The target is the biofilm formation regulator BssR, from Enterobacteriaceae.

Target sequence: MTDSKLKRQMMRRLINARIDLDAYLQLRKAKGYMSVGDNDHLRTNLLELCCELRGNVVPLTRCSSRKELEMMRQAGEAIASAAVCLMTGRYDCPSYIAVNVETLERCLTALTNSIRKLDAESPMTHA

Starting minibinder sequence: HKLTKEEQDIKDMKKLHRELGLRIAVLVANPDLTEEEILEILNGQIDFATKRHGLPGEVAEYFKKMVKKKVKEGLQ

The two are predicted to dock like this:
Amino acid sequence: MTDSKLKRQMMRRLINARIDLDAYLQLRKAKGYMSVGDNDHLRTNLLELCCELRGNVVPLTRCSSRKELEMMRQAGEAIASAAVCLMTGRYDCPSYIAVNVETLERCLTALTNSIRKLDAESPMTHA
Amino acid sequence: HKLTKEEQDIKDMKKLHRELGLRIAVLVANPDLTEEEILEILNGQIDFATKRHGLPGEVAEYFKKMVKKKVKEGLQ
């Protein structure tokens, strides 16, 4: 995979992660809890993305500006923080978990801002 | 196709092993967490996961030892 193709893939993954985190928060706020399974699924996906971003630092550095790299770092940090929050929720029973909504909202805001700034630096032109 | 209990336990252990590896990598990179805090998080998660899947206590102890070693390696 070329460095530019990898970068576009990672940016797409960041956008999808934001969508998934937002959907999780909307459901959690509406219901007051989440299933352990839905929590685990999101957590695992966010953890995988964090590790992939870190594992691809060298090729991403080759094809990204300093501003882009900083925004990707901030996005990864927000994702990592969200993953930690999803690890430390309170269990209501074996099937349900409640996470810190305020912490996840801050993570979503930080991720959203980082994606917006990345789009401004490297516009996702019409595919 | 329905898995036997033994086959399900192996599947659950493999999944937990992979997940713990991901969690360790993310937690050791967090500058706000100490080794002790990281192990507290991981050990609690191991206890919950092994209980939820009906895995023996020996499995929980195995994973706790494994994560302690990997966390120390990751913090070097």

Every structure and outcome here is computed from predicted models of the binding interface, not measured.

## Mutant 1: E19→N

E19, on the binder's first helix, forms a salt bridge with the target's R43 and a hydrogen bond to its T44. With E19→N, affinity is estimated to be lower than that of the starting design, which remains the current lead.

The mutant cannot be placed on the target with confidence. Asparagine is shorter than glutamate and uncharged, so losing the salt bridge is a likely cause.

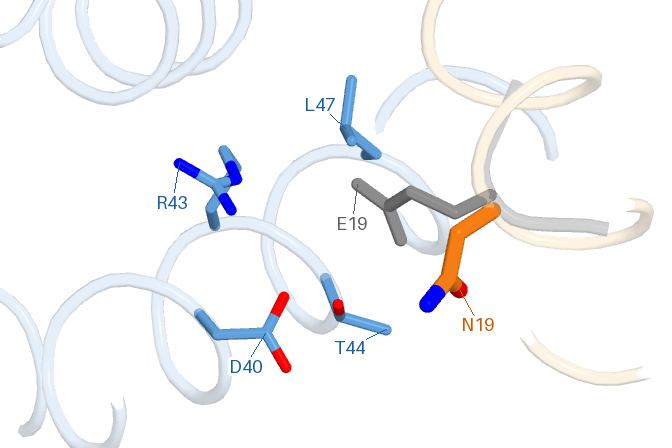
E19→N, with the old side chain in gray, the new one in orange, and target residues D40, R43, T44 and L47 in blue. The close-ups each come from a single predicted structure, whose polar contacts are dashed; the text counts only contacts that most of the models share.

## Mutant 2: L27→P

Further along the same helix, L27 rests against the target's V84 and M87. The modeling suggests that L27→P loosens binding relative to the current lead.

No reliable binding arrangement emerges. Proline lacks the backbone NH that helical hydrogen bonding needs, so it may distort the helix as well as remove leucine's contacts.

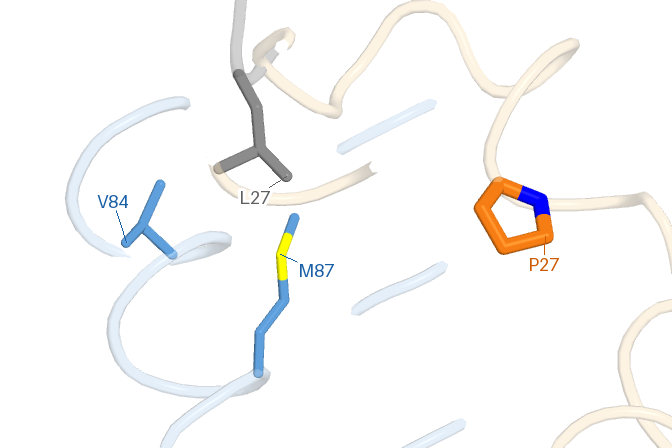
L27→P laid onto the earlier design's pose, with target residues V84 and M87.

## Mutant 3: R23→W

The binder's R23 lies against the target's M87 and R43, bringing two positive charges close together. Taken alone, R23→W may well bind less tightly than the current lead.

The prediction leaves the mutant's position uncertain. Tryptophan removes the charge repulsion, but its broad, rigid rings may not fit the available space.

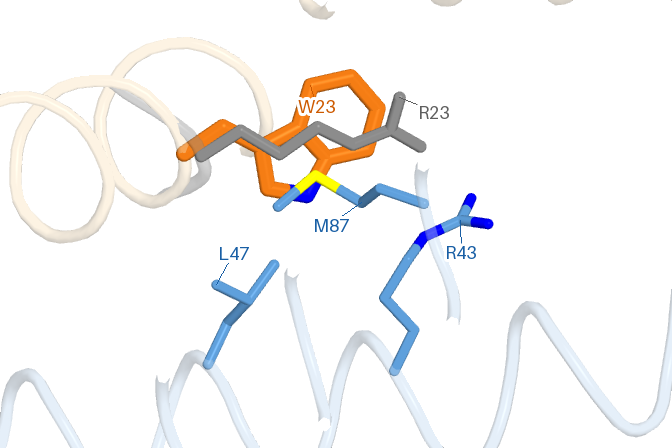
R23→W with target residues R43, L47 and M87.

## Mutant 4: A29→R

A29, at the end of the binder's first helix, only grazes the target's R54. The estimated affinity of A29→R is higher than that of the starting design, and this mutant becomes the current lead.

The new arginine lies against R54 despite their matching charges. Its long side chain may add enough contact to outweigh the repulsion, though the contacts alone don't fully explain the gain.

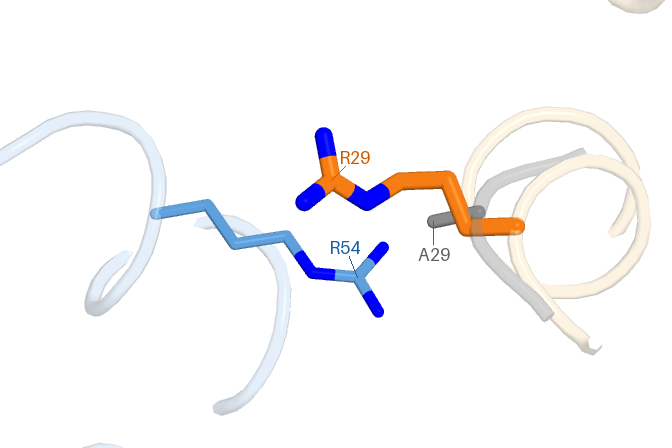
A29→R beside target residue R54.

## Mutant 5: N30→I

N30 sits in the loop after the binder's first helix and brushes the target's V84. The calculations suggest that N30→I weakens binding compared with the current lead.

There is no dependable pose from which to read new contacts. Asparagine can adopt backbone shapes that isoleucine tolerates poorly, so the trouble may lie in the loop itself.

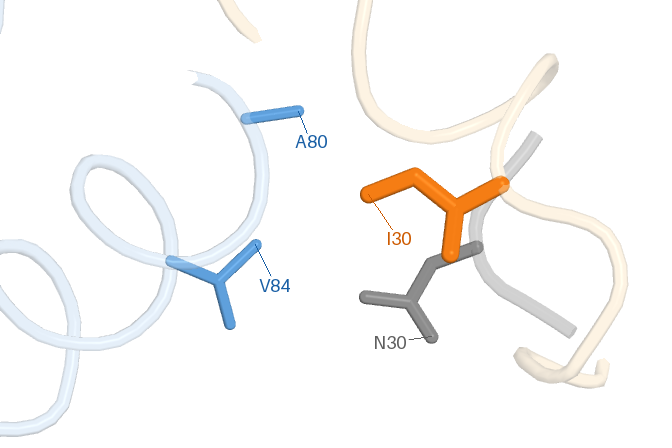
N30→I with target residues A80 and V84.

## Mutant 6: E36→K

E36, on the binder's second helix, makes no consistent contact with the target. E36→K is expected to bind about as tightly as the current lead, and the change is not kept.

Lysine finds no lasting partner either. The position is probably too far from the target for a charge reversal to matter.

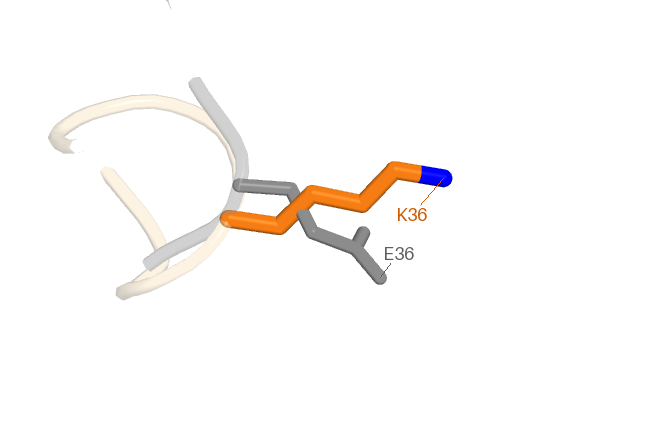
E36→K, with no target residue close enough to be drawn.

## Mutant 7: R23→I

The binder still has R23 pressed against the target's M87 and positively charged R43. Affinity with R23→I is estimated to be far higher than that of the current lead. The change is carried forward, making the lead A29→R + R23→I.

Isoleucine nestles against the target's L47 and M87. Elsewhere, the binder's Q45 gains hydrogen bonds to the target's R43 and Y91, while binder residues E19 and V26 lose, respectively, a hydrogen bond to the target's T44 and contact with its C50. Tryptophan also removed the positive charge and fared worse, so the benefit probably depends on a compact hydrophobic shape as well as relief from repulsion.

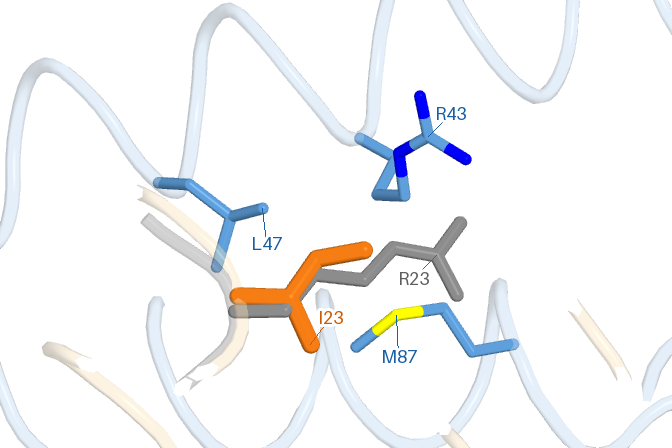
R23→I with target residues R43, L47 and M87.

## Mutant 8: E19→N

In this background, the binder's E19 keeps its salt bridge to the target's R43, without the hydrogen bond to T44. The modeled complex suggests that E19→N greatly loosens binding relative to the current lead.

Asparagine makes only glancing contact with R43 and T44, and the binder's I23 loses its packing against the target's L47. The same change has now done worse with and without the T44 bond, which points to the salt bridge as glutamate's main contribution.

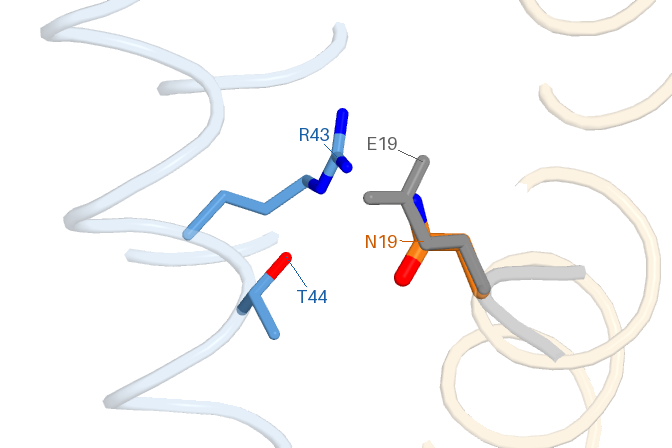
E19→N with target residues R43 and T44.

## Mutant 9: F48→H

F48, on the binder's second helix, sits against the target's V36, Y91 and P94. F48→H is predicted to bind far more tightly than the current lead, which now becomes A29→R + R23→I + F48→H.

Histidine keeps those neighbors and adds a hydrogen bond to the backbone of P94. It likely suits this spot because it offers a flat ring for packing together with a polar NH, which phenylalanine's ring lacks.

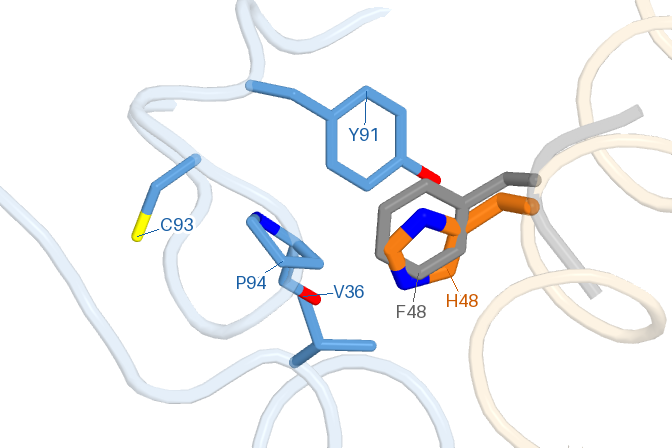
F48→H with target residues V36, Y91, C93 and P94.

## Mutant 10: Q45→I

A turn earlier on that helix, Q45 hydrogen-bonds to the target's R43 and leans on its M87. The estimated affinity of Q45→I is far below that of the current lead.

Isoleucine still touches M87, but its side chain cannot hydrogen-bond. The binder's L27 picks up packing against M87, and its E19 ends up near the target's D40, another negative charge. The missing bond to R43 is the likeliest cost, perhaps compounded by this new repulsion.

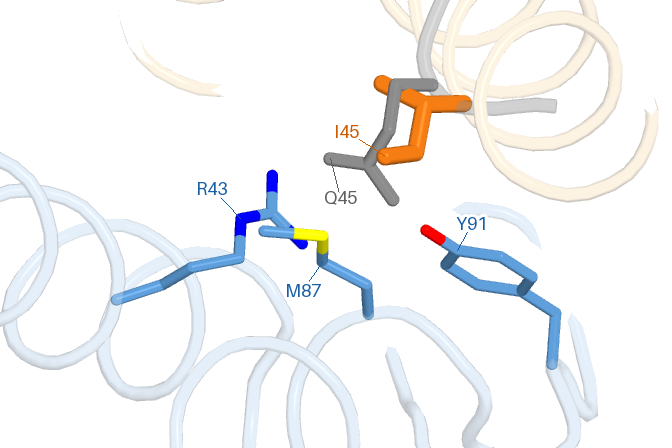
Q45→I with target residues R43, M87 and Y91.

## Mutant 11: L27→W

In the current lead, the binder's L27 only skims the target's V84 and M87. The modeling suggests that L27→W makes binding much weaker.

The mutant does not settle into a trustworthy pose, so the reason is uncertain. Light contact need not mean spare room, and tryptophan may be too bulky to let the helix sit as before.

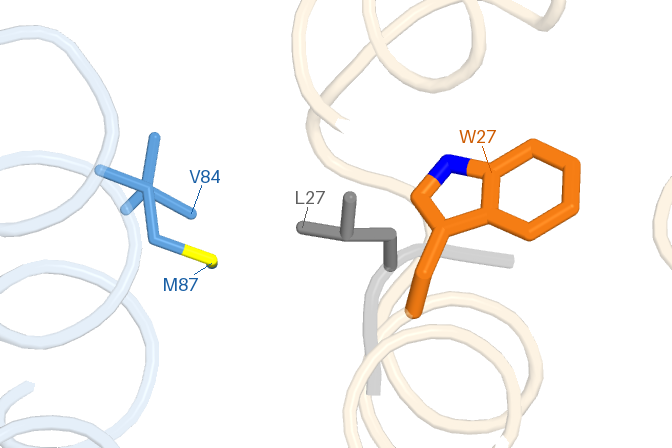
L27→W laid onto the earlier design's pose, with target residues V84 and M87.

## Mutant 12: Q45→F

This change puts an aromatic ring in place of the binder's Q45, which bonds to the target's R43 and touches its M87. Q45→F is expected to bind far less tightly than the current lead.

Phenylalanine lies against both R43 and M87, but the hydrogen bond is gone. Two differently shaped hydrophobic residues have now fared badly here, suggesting that packing does not replace glutamine's polar tip.

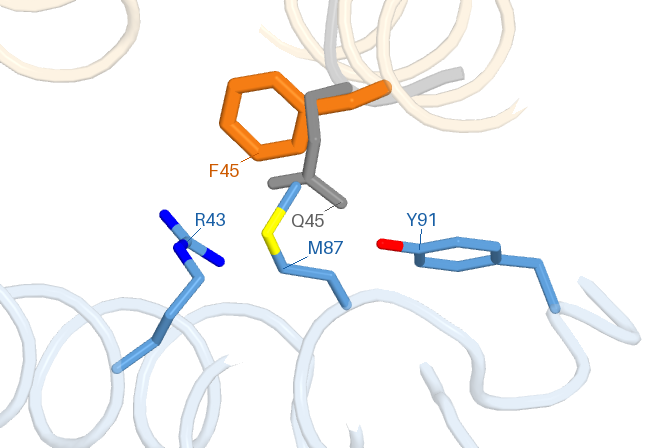
Q45→F with target residues R43, M87 and Y91.

## Mutant 13: R52→D

R52, further along the binder's second helix, rests on the target's V36. With R52→D, affinity is estimated to fall below that of the current lead.

Aspartate has no persistent contact with the target. It is probably too short and polar to stand in for arginine, whose hydrocarbon stem can lie against a valine.

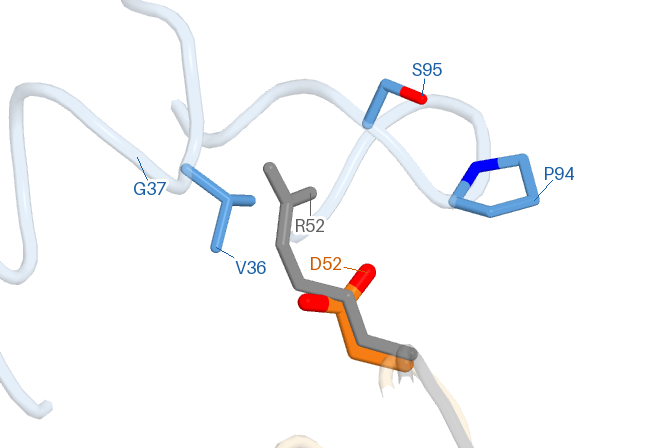
R52→D with target residues V36, G37, P94 and S95.

## Mutant 14: L22→F

L22, on the binder's first helix, fits against the target's L47 and E48. The modeled complex suggests that L22→F sharply weakens binding compared with the current lead.

Phenylalanine contacts the target's E48 and C51, leaving L47. The binder's V26 gains contact with the target's C50, but its H48 loses the hydrogen bond to the target's P94 backbone. The larger ring may shift the binder enough to disturb contacts on its other helix.

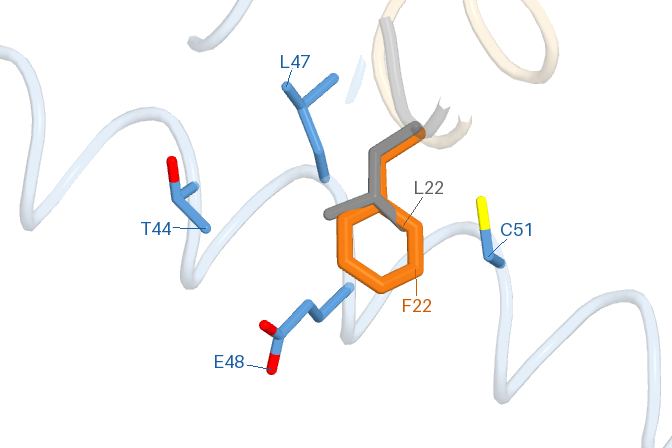
L22→F with target residues T44, L47, E48 and C51.

## Mutant 15: R29→N

The binder's R29 lies against the target's R54, positive charge beside positive charge. By prediction, R29→N may well bind as tightly as the current lead, which keeps its arginine.

Asparagine scarcely reaches R54. Lost packing and relieved repulsion may roughly cancel, so the earlier gain over alanine does not seem to require arginine specifically.

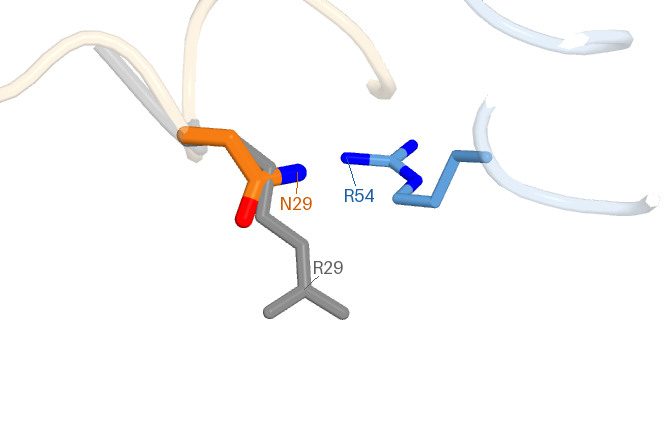
R29→N beside target residue R54.

## Mutant 16: L22→R

Here a positive charge replaces the binder's L22, which touches the target's L47 and acidic E48. The affinity of L22→R is estimated to be lower than that of the current lead.

Arginine forms a salt bridge with E48 and touches the target's C51. The binder's V26 gains contact with the target's C50, and its H48 now touches and hydrogen-bonds to the target's D40. As with phenylalanine, though, position 22 leaves L47 and H48 loses its bond to the target's P94. The new polar contacts may only partly repay those losses.

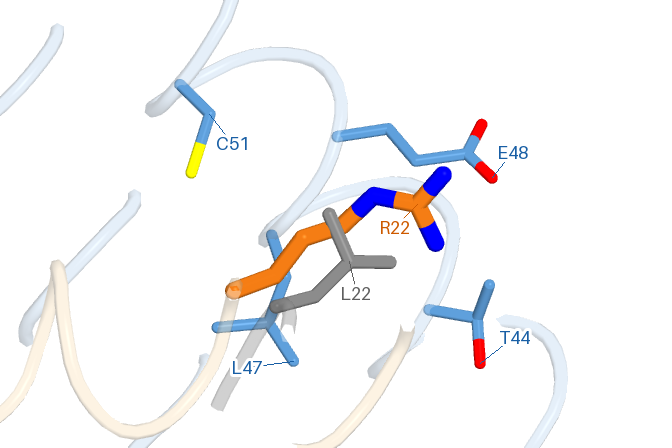
L22→R with target residues T44, L47, E48 and C51.

## What BssR wants from a binder

The best design is A29→R + R23→I + F48→H. It is predicted to bind far better than the starting design, and its interface is modeled with confidence.

Final sequence: HKLTKEEQDIKDMKKLHRELGLIIAVLVRNPDLTEEEILEILNGQIDHATKRHGLPGEVAEYFKKMVKKKVKEGLQ

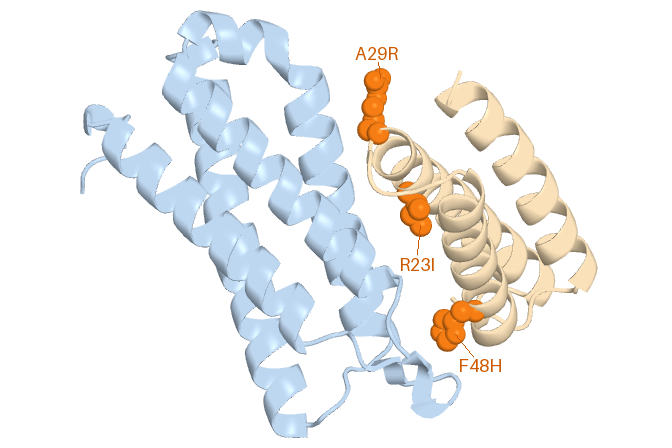
The whole final complex, with the target in pale blue, the binder in pale orange, and the side chains that differ from the start as orange spheres.

The predictions favor medium-sized aliphatic side chains over the target's L47 and M87. The binder's L22, I23 and V26 gather around L47, while its I23, I41 and Q45 cover M87. V26 and I41 were never changed, so their role rests on modeled contacts alone.

Beside that patch, the target's R43 appears to want polar partners: a glutamate at binder position 19 for a salt bridge, and a glutamine at 45 for a hydrogen bond. Near the target's V36, Y91 and P94, the models favor a ring that can also hydrogen-bond, histidine at binder position 48, backed by a long side chain at 52. Binder position 29 does about equally well with arginine or asparagine, and 36 tolerates a charge reversal.

On the binder, the predictions argue against large aromatics at 22, 23 and 27, arginine at 22 or 23, proline at 27, isoleucine in the loop at 30, and aspartate at 52. They also strongly disfavor giving up the polar contacts with the target's R43, whether through asparagine at binder position 19 or a hydrophobic residue at 45.